Side-chain replacements in a nanobody designed against UPF0235 protein EHM70_12450

The target was UPF0235 protein EHM70_12450 from Chloroflexota.

Target sequence, possibly a single domain: MKGAALAVRVTPRASRNEIVEVLTDGTVKVRLTAPPVEGKANDALVDFLSNVLEVPPSRIEIVAGSTGRDKLVSIIDMDAETVHAKILQHLS

Starting nanobody, numbered sequentially along the chain: EVQVVESGGGLVQPGGSLRLSCAASGFGDDFTNEFVGWYRQAPGNQHERVAIIDNDDETKYPDSVKGRFTISRDNAKNTGYLQMNSLKSEDTAVYYCATIFRKRGRPLYEYWGQGTQVTVSS

A model of the two together, with the target as the first chain:
Amino acid sequence: MKGAALAVRVTPRASRNEIVEVLTDGTVKVRLTAPPVEGKANDALVDFLSNVLEVPPSRIEIVAGSTGRDKLVSIIDMDAETVHAKILQHLS
Amino acid sequence: EVQVVESGGGLVQPGGSLRLSCAASGFGDDFTNEFVGWYRQAPGNQHERVAIIDNDDETKYPDSVKGRFTISRDNAKNTGYLQMNSLKSEDTAVYYCATIFRKRGRPLYEYWGQGTQVTVSS
């Protein structure tokens, strides 16, 4: 079994869904068009990462920080190197 | 070397109980445990999350196990636990523990054990 984790910081109400930068501590800054309503922003994040990582949404889970901008995300059945490479491919 | 090892699986009759342990080792002093999760996989099925506990000790369970399974952890021992009560044949699966540790200045890694078999047989 393999998996990866991402620390993600979300900015809602953006003009488009995008990965803005990866901070020096590894936090991935993400902008989403979704409003800052907990359920909608979280659903939008999962859908966005599903497209970026090319995995079904069922392999992606927000495991901490559901009500805040700083979130911990678990990805099942993909190694950390592959996840990080796909994140970098989608920067700006 | 960081290792995650599950233990406590076995054969039990319906209605029985088991307690799984998830021991993490090989960490230095500046790691923090952000998350412990228990997952299971039966043959032919996808992985199912059965319990999570975060660094604030908030827990979540799917309806299939709620009220029967209890996750806990002991941060001093870097060990997570899953107490499984009122076991049913549907609970038969390989159970995996996942842990997430944060170390200053480094990307997060999710560590998984090899799995422990739980068999509930009438």
């Amino acid at each position: 079994m393999k998996g990866a984790a991402l620390a993600v910081r979300v900015t809602p109400r953006a003009s488009r869904n995008e990965i803005v930068e990866v901070l020096t501590d590894g936090t991935v800054k993400v902008r989403l068009t979704a409003p800052p309503v907990e359920g909608k922003a979280n659903d939008a994040l999962v859908d966005f990462l599903s497209n970026v990582l090319e995995v079904p949404p069922s392999r992606i889970e927000i495991v901490a920080g559901s009500t805040g901008r700083d979130k911990l995300v678990s990805i099942i059945d993909m190694d950390a190197e592959t996840v990080h490479a796909k994140i970098l491919q989608h920067l700006s | 070397e960081v290792q995650v090892v599950e233990s406590g699986g076995g054969l039990v009759q319906p209605g029985g109980s088991l307690r799984l342990s998830c021991a993490a080792s090989g960490f230095g002093d500046d790691f923090t445990n952000e998350f412990v999760g228990w997952y299971r996989q039966a043959p032919g099925n996808q992985h199912e999350r059965v319990a999570i506990i975060d660094n604030d000790d908030e827990t979540k369970y799917p309806d299939s196990v709620k009220g029967r399974f209890t996750i806990s952890r002991d941060n001093a021992k870097n060990t997570g636990y899953l107490q499984m009560n009122s076991l049913k044949s549907e609970d038969t699966a390989v159970y995996y523990c996942a842990t997430i540790f944060r170390k200053r200045g480094r990307p997060l890694y999710e560590y998984w054990g090899q799995g422990t078999q739980v068999t509930v047989s009438s």

All structures and binding outcomes described here were computed, and none was measured.

The first candidate carried G28→S/E110→L. Binder G28 in CDR1 had no stable contact, while E110 in CDR3 lay against target A4 and hydrogen-bonded to target S74. Predicted binding was essentially unchanged, and the starting design was retained. L110 rested on target G3 and A4, so nonpolar contact may have offset the lost hydrogen bond.

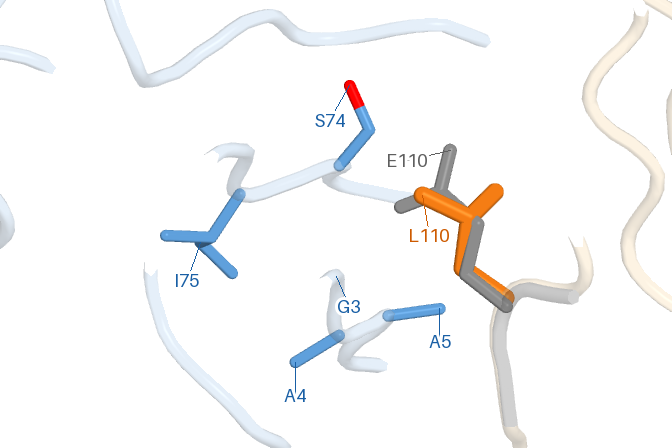
E110→L near target G3, A4 and S74, with the old side chain gray, the new one orange and target residues blue. Dashes in these pictures mark polar contacts in a single prediction; only those that persist from model to model count as bonds in the text.

K60→F replaced a CDR2 lysine that grazed target I62 and S66. It was expected neither to help nor to hurt and was set aside. The phenylalanine found no lasting partner, suggesting that neither side chain contributed much in this design.

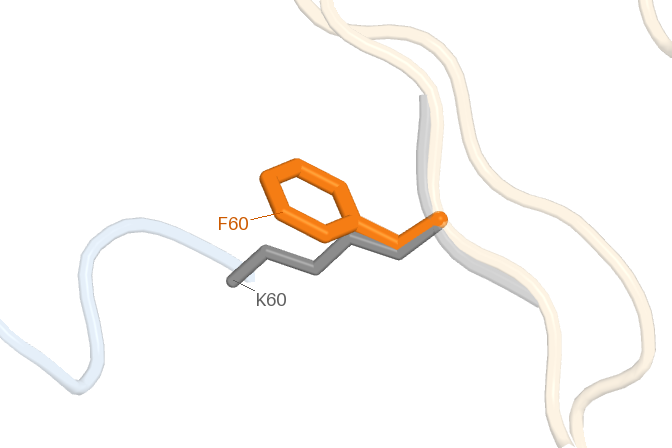
K60→F, with the old binder overlaid on the new pose and no target residue close enough to draw.

R106→L altered a CDR3 residue at the fringe of target D25. The candidate was expected to be a stronger binder and became the best design so far. L106 made no stable contact, but binder R102 gained a salt bridge to target D25 and a hydrogen bond to target T27, and binder H47 hydrogen-bonded to target D77. The benefit was probably indirect.

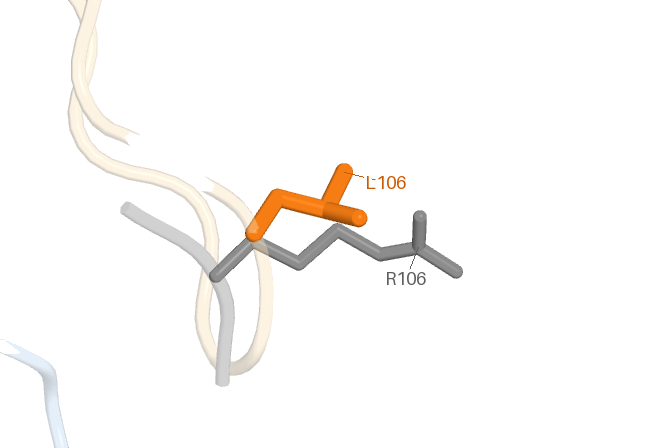
R106→L, with no target residue close enough to draw.

P107→T/E110→M changed a CDR3 proline lying on target H84 and the glutamate that engaged target G3 and S74. The pair was predicted to impair binding and was dropped. M110 lay along target G3, A4 and S74 without the former hydrogen bonds, and T107 had no steady partner. Either those losses or a more flexible loop could have been responsible.

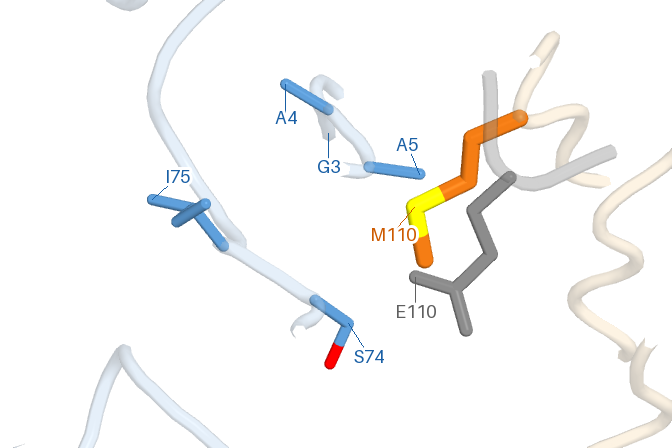
E110→M beside target G3, A4 and S74.

K60→E reversed the charge of a binder lysine that now formed a salt bridge with target E61 and a hydrogen bond to the backbone of target I62. Expected binding stayed about level, and the replacement was not kept. E60 lost both interactions, although new contacts from binder F35 to target A64 and L72 may have compensated.

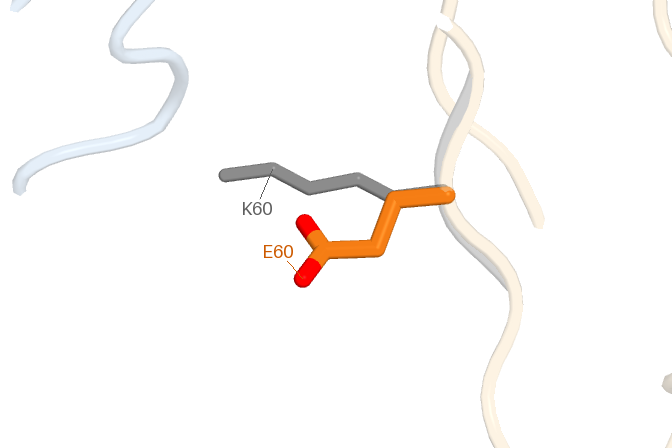
K60→E, with the old binder superimposed on the new pose and no target residue in range.

D54→N neutralized a CDR2 aspartate resting on target A64. It was predicted to improve binding and was carried forward with L106. N54 kept that contact and added a hydrogen bond to the backbone of target V63. Unlike a charged aspartate, asparagine can donate a hydrogen bond, which plausibly suited the exposed backbone of this strand.

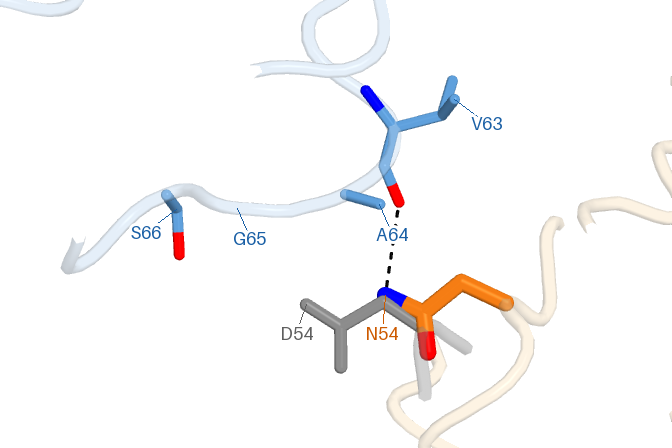
D54→N alongside target V63, A64, G65 and S66.

F35→Y added a hydroxyl to the CDR1 ring that sat on target V63. This was expected to hurt, so phenylalanine stayed. Y35 still touched the same valine, and the contacts offered no clear explanation. A polar group may have been costly to accommodate at this hydrophobic patch.

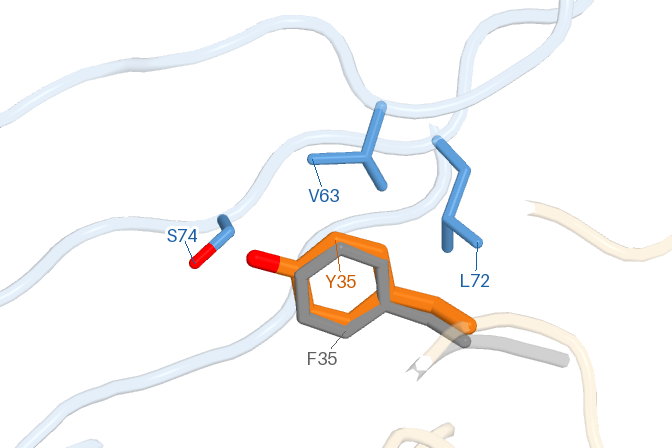
F35→Y with target V63, L72 and S74.

L106→G/P107→L changed neighboring CDR3 residues that only brushed target D25. The candidate was expected to be a weaker binder and was discarded. Both positions remained peripheral, but binder H47, R49 and K60 lost polar interactions with target D77, R59 and E61, respectively. Adding glycine while removing proline may have loosened the loop and disturbed the wider fit.

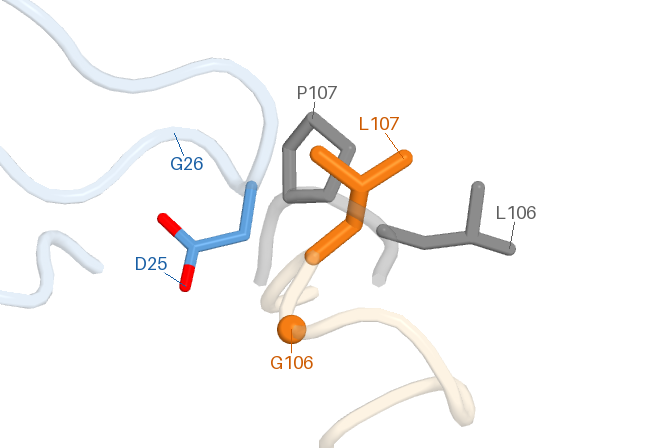
L106→G/P107→L near target D25 and G26.

In I52→K/E110→V, the original CDR2 isoleucine contacted target E61 and V63, and the glutamate hydrogen-bonded to target A4 and S74. The combination was predicted to impair binding severely and was rejected. The nanobody shifted, leaving K52 only skimming target V63 to G65, while V110 touched target S74 and made a backbone hydrogen bond with target G3. Placing a charge beside the hydrophobic target V63 was a plausible cause, though it was not tested alone.

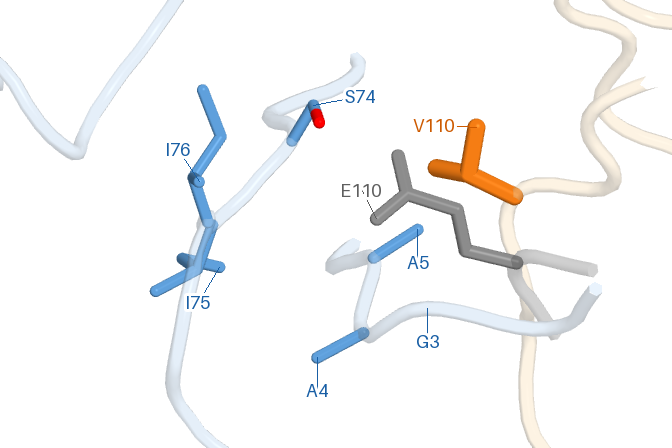
E110→V with target G3, A4, S74 and I76.

F35→W/N54→S replaced the binder ring on target V63 and the amide bonded to that residue's backbone. It was expected to hurt greatly and was not adopted. W35 had no persistent contact, S54 scarcely reached the valine, and binder R49 lost its salt bridge to target E61. The indole may have been too bulky, the serine too short, or both.

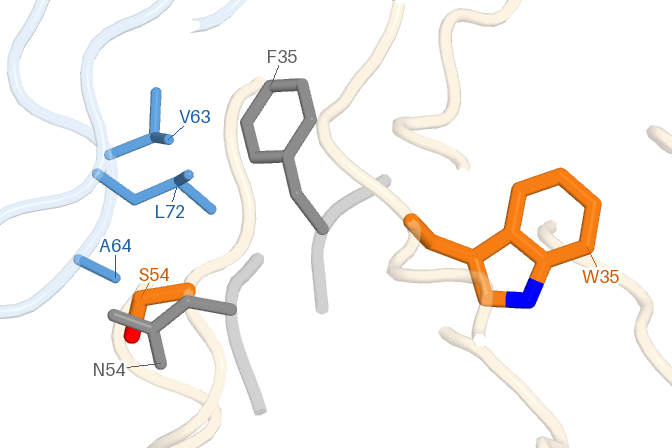
F35→W/N54→S around target V63, A64 and L72.

I100→L/G105→N involved a CDR3 isoleucine seated on target A5 and L72 and a glycine marginally touching target D25. The candidate was expected to be a much weaker binder and was abandoned. L100 kept the same partners and N105 had none, so local contacts explained little. Altered branching or lost glycine flexibility might have unsettled the interface, where binder E110 no longer bonded to the backbone of target A4.

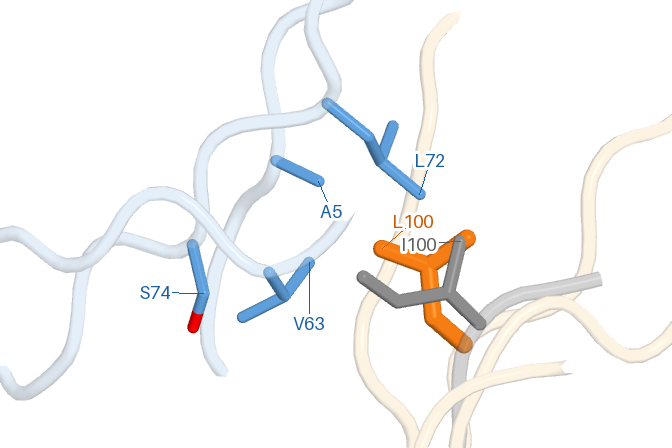
I100→L among target A5, V63, L72 and S74.

I100→Y changed only the binder isoleucine on target A5 and L72. It was predicted to impair binding sharply, and isoleucine was retained. Y100 touched target A5 but not L72, and binder L108 and E110 lost their links to target A7 and S74, respectively. The site appeared poorly shaped for a large aromatic ring.

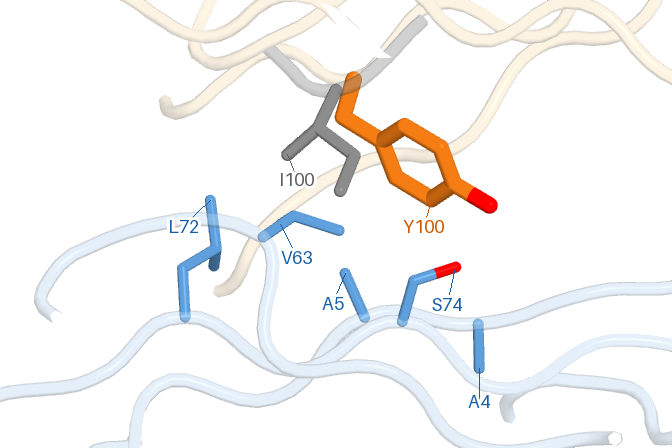
I100→Y among target A4, A5, L72 and S74.

R104→S/E110→W replaced a CDR3 arginine without stable contacts and the glutamate bonded to target A4 and S74. The pair was expected to help and joined N54 and L106 in the best design so far. S104 remained unengaged, whereas W110 spread across target M1, G3, A4, S74 and I76. This broader coverage was the likelier cause, although removing the arginine could also have contributed.

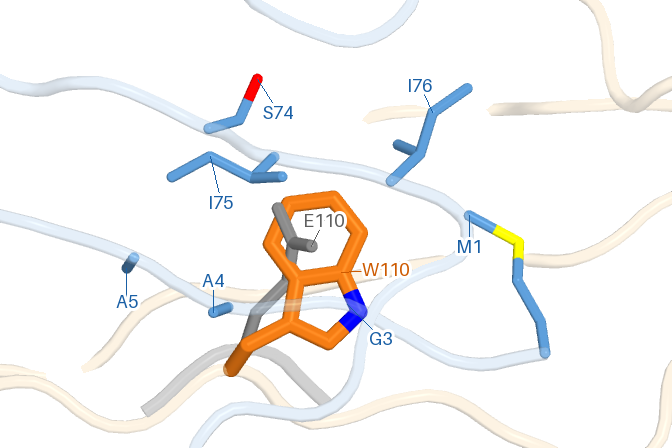
E110→W with target M1, G3, A4, S74 and I76.

K60→E was tried in this new background, where the binder lysine hydrogen-bonded to the backbone of target I62. Here it was expected to hurt considerably and was rejected. E60 made no lasting contact, the pose moved, and binder H47 parted from target D77. Repulsion from target E61 was possible, but the earlier neutral result implied that any penalty depended on the surrounding design.

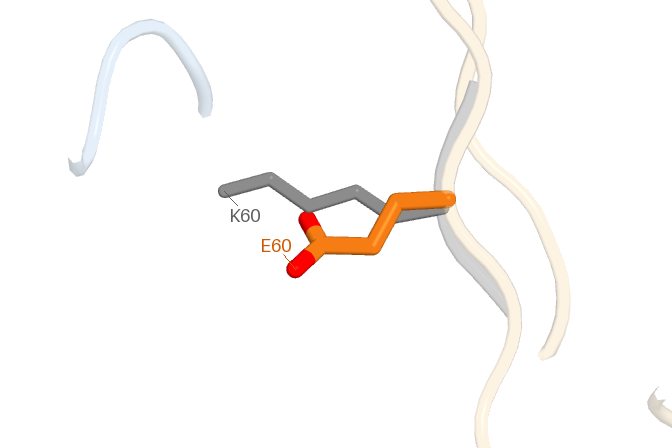
K60→E, with the old binder laid over the new pose and no target residue near enough to show.

F35→Y was also revisited, with the binder phenylalanine still on target V63. The candidate was expected to be a far weaker binder and was dropped. The contacts were essentially unchanged and did not explain this, though the repeated loss suggested that the hydroxyl was poorly tolerated.

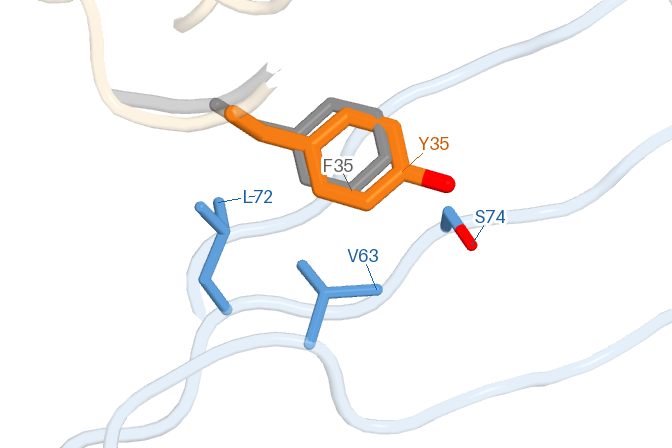
F35→Y beside target V63, L72 and S74.

G105→Y/P107→L replaced a binder glycine that grazed target D25 and a proline that now rested on it. The pair was predicted to impair binding greatly and was not kept. Y105 reached target V22, and L107 met target A80, E81 and H84, but the nanobody moved and its Y39 and H47 left target M1. The new loop contacts apparently came at the framework's expense.

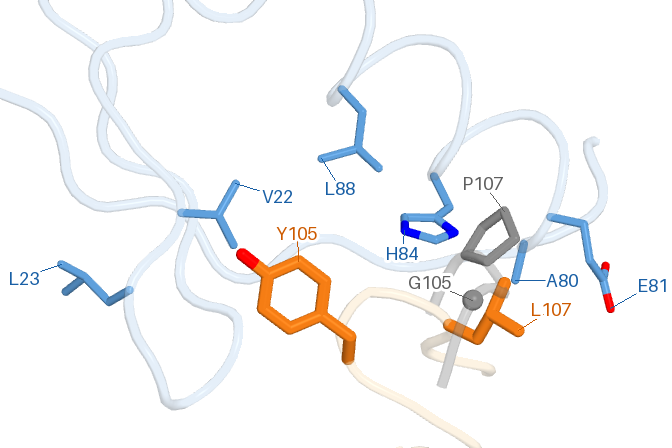
G105→Y/P107→L near target V22, A80, E81 and H84, with the old binder overlaid on the new pose.

I52→L/W110→H exchanged the binder isoleucine on target E61 and V63 and the tryptophan spanning the target's N-terminus, S74 and I76. The candidate was expected to be a stronger binder, and both replacements were kept. L52 lay on target V63 and H110 on target A4 and A5, while binder W112 gained target G3 and I76. The smaller ring may have made room for W112, but neither replacement was assessed separately.

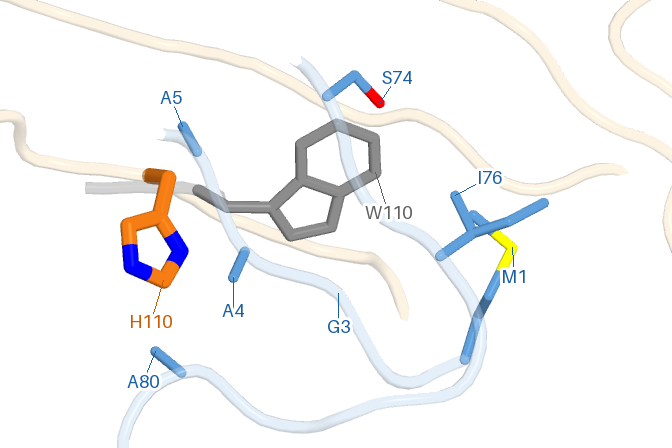
W110→H with target G3, A4, A5, S74 and I76.

K60→E was then applied to this design, whose lysine only lightly touched target E61 and I62. It was predicted to impair binding, and lysine was retained. E60 again had no steady partner, and binder H47 and W112 lost target D77 and I76, respectively. An acid near target E61 may have perturbed the fit, again in a context-dependent way.

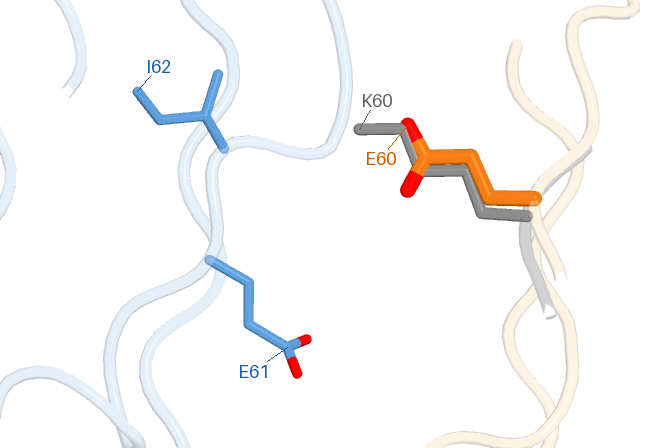
K60→E near target E61 and I62.

The best design overall carried I52→L/D54→N/R104→S/R106→L/E110→H. It was expected to be a far stronger binder than the starting nanobody, and its interface was modelled with confidence.

Final sequence: EVQVVESGGGLVQPGGSLRLSCAASGFGDDFTNEFVGWYRQAPGNQHERVALINNDDETKYPDSVKGRFTISRDNAKNTGYLQMNSLKSEDTAVYYCATIFRKSGLPLYHYWGQGTQVTVSS

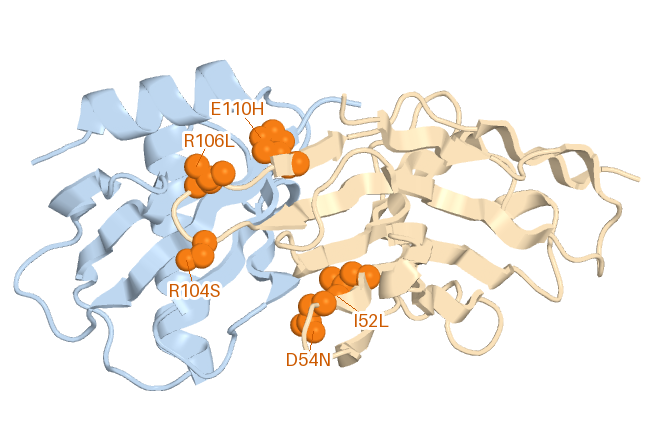
The final complex, with the target pale blue, the binder pale orange and side chains differing from the start as orange spheres.

Taken together, the predictions favored closely fitting hydrophobic side chains on the target's strands, supported by polar contacts. Binder F35 and L52 covered target V63, whose backbone hydrogen-bonded to the neutral amide of binder N54, and binder I100 and L108 covered target A5 and L72. Framework aromatics Y39, Y96 and W112 gathered around target M1, while binder R49 and H47 paired with target E61 and D77. These framework residues and L108 were never varied, so their roles were inferred from contacts alone.

The predictions also favored leucine over arginine at binder position 106 and a ring at 110, although histidine and tryptophan each arrived with another replacement. In the binder, they disfavored enlarging F35, tyrosine at 100 and, in the later designs, glutamate at 60. Combinations that placed lysine at 52 or leucine at 100, or that replaced G105 or P107, were likewise expected to hurt.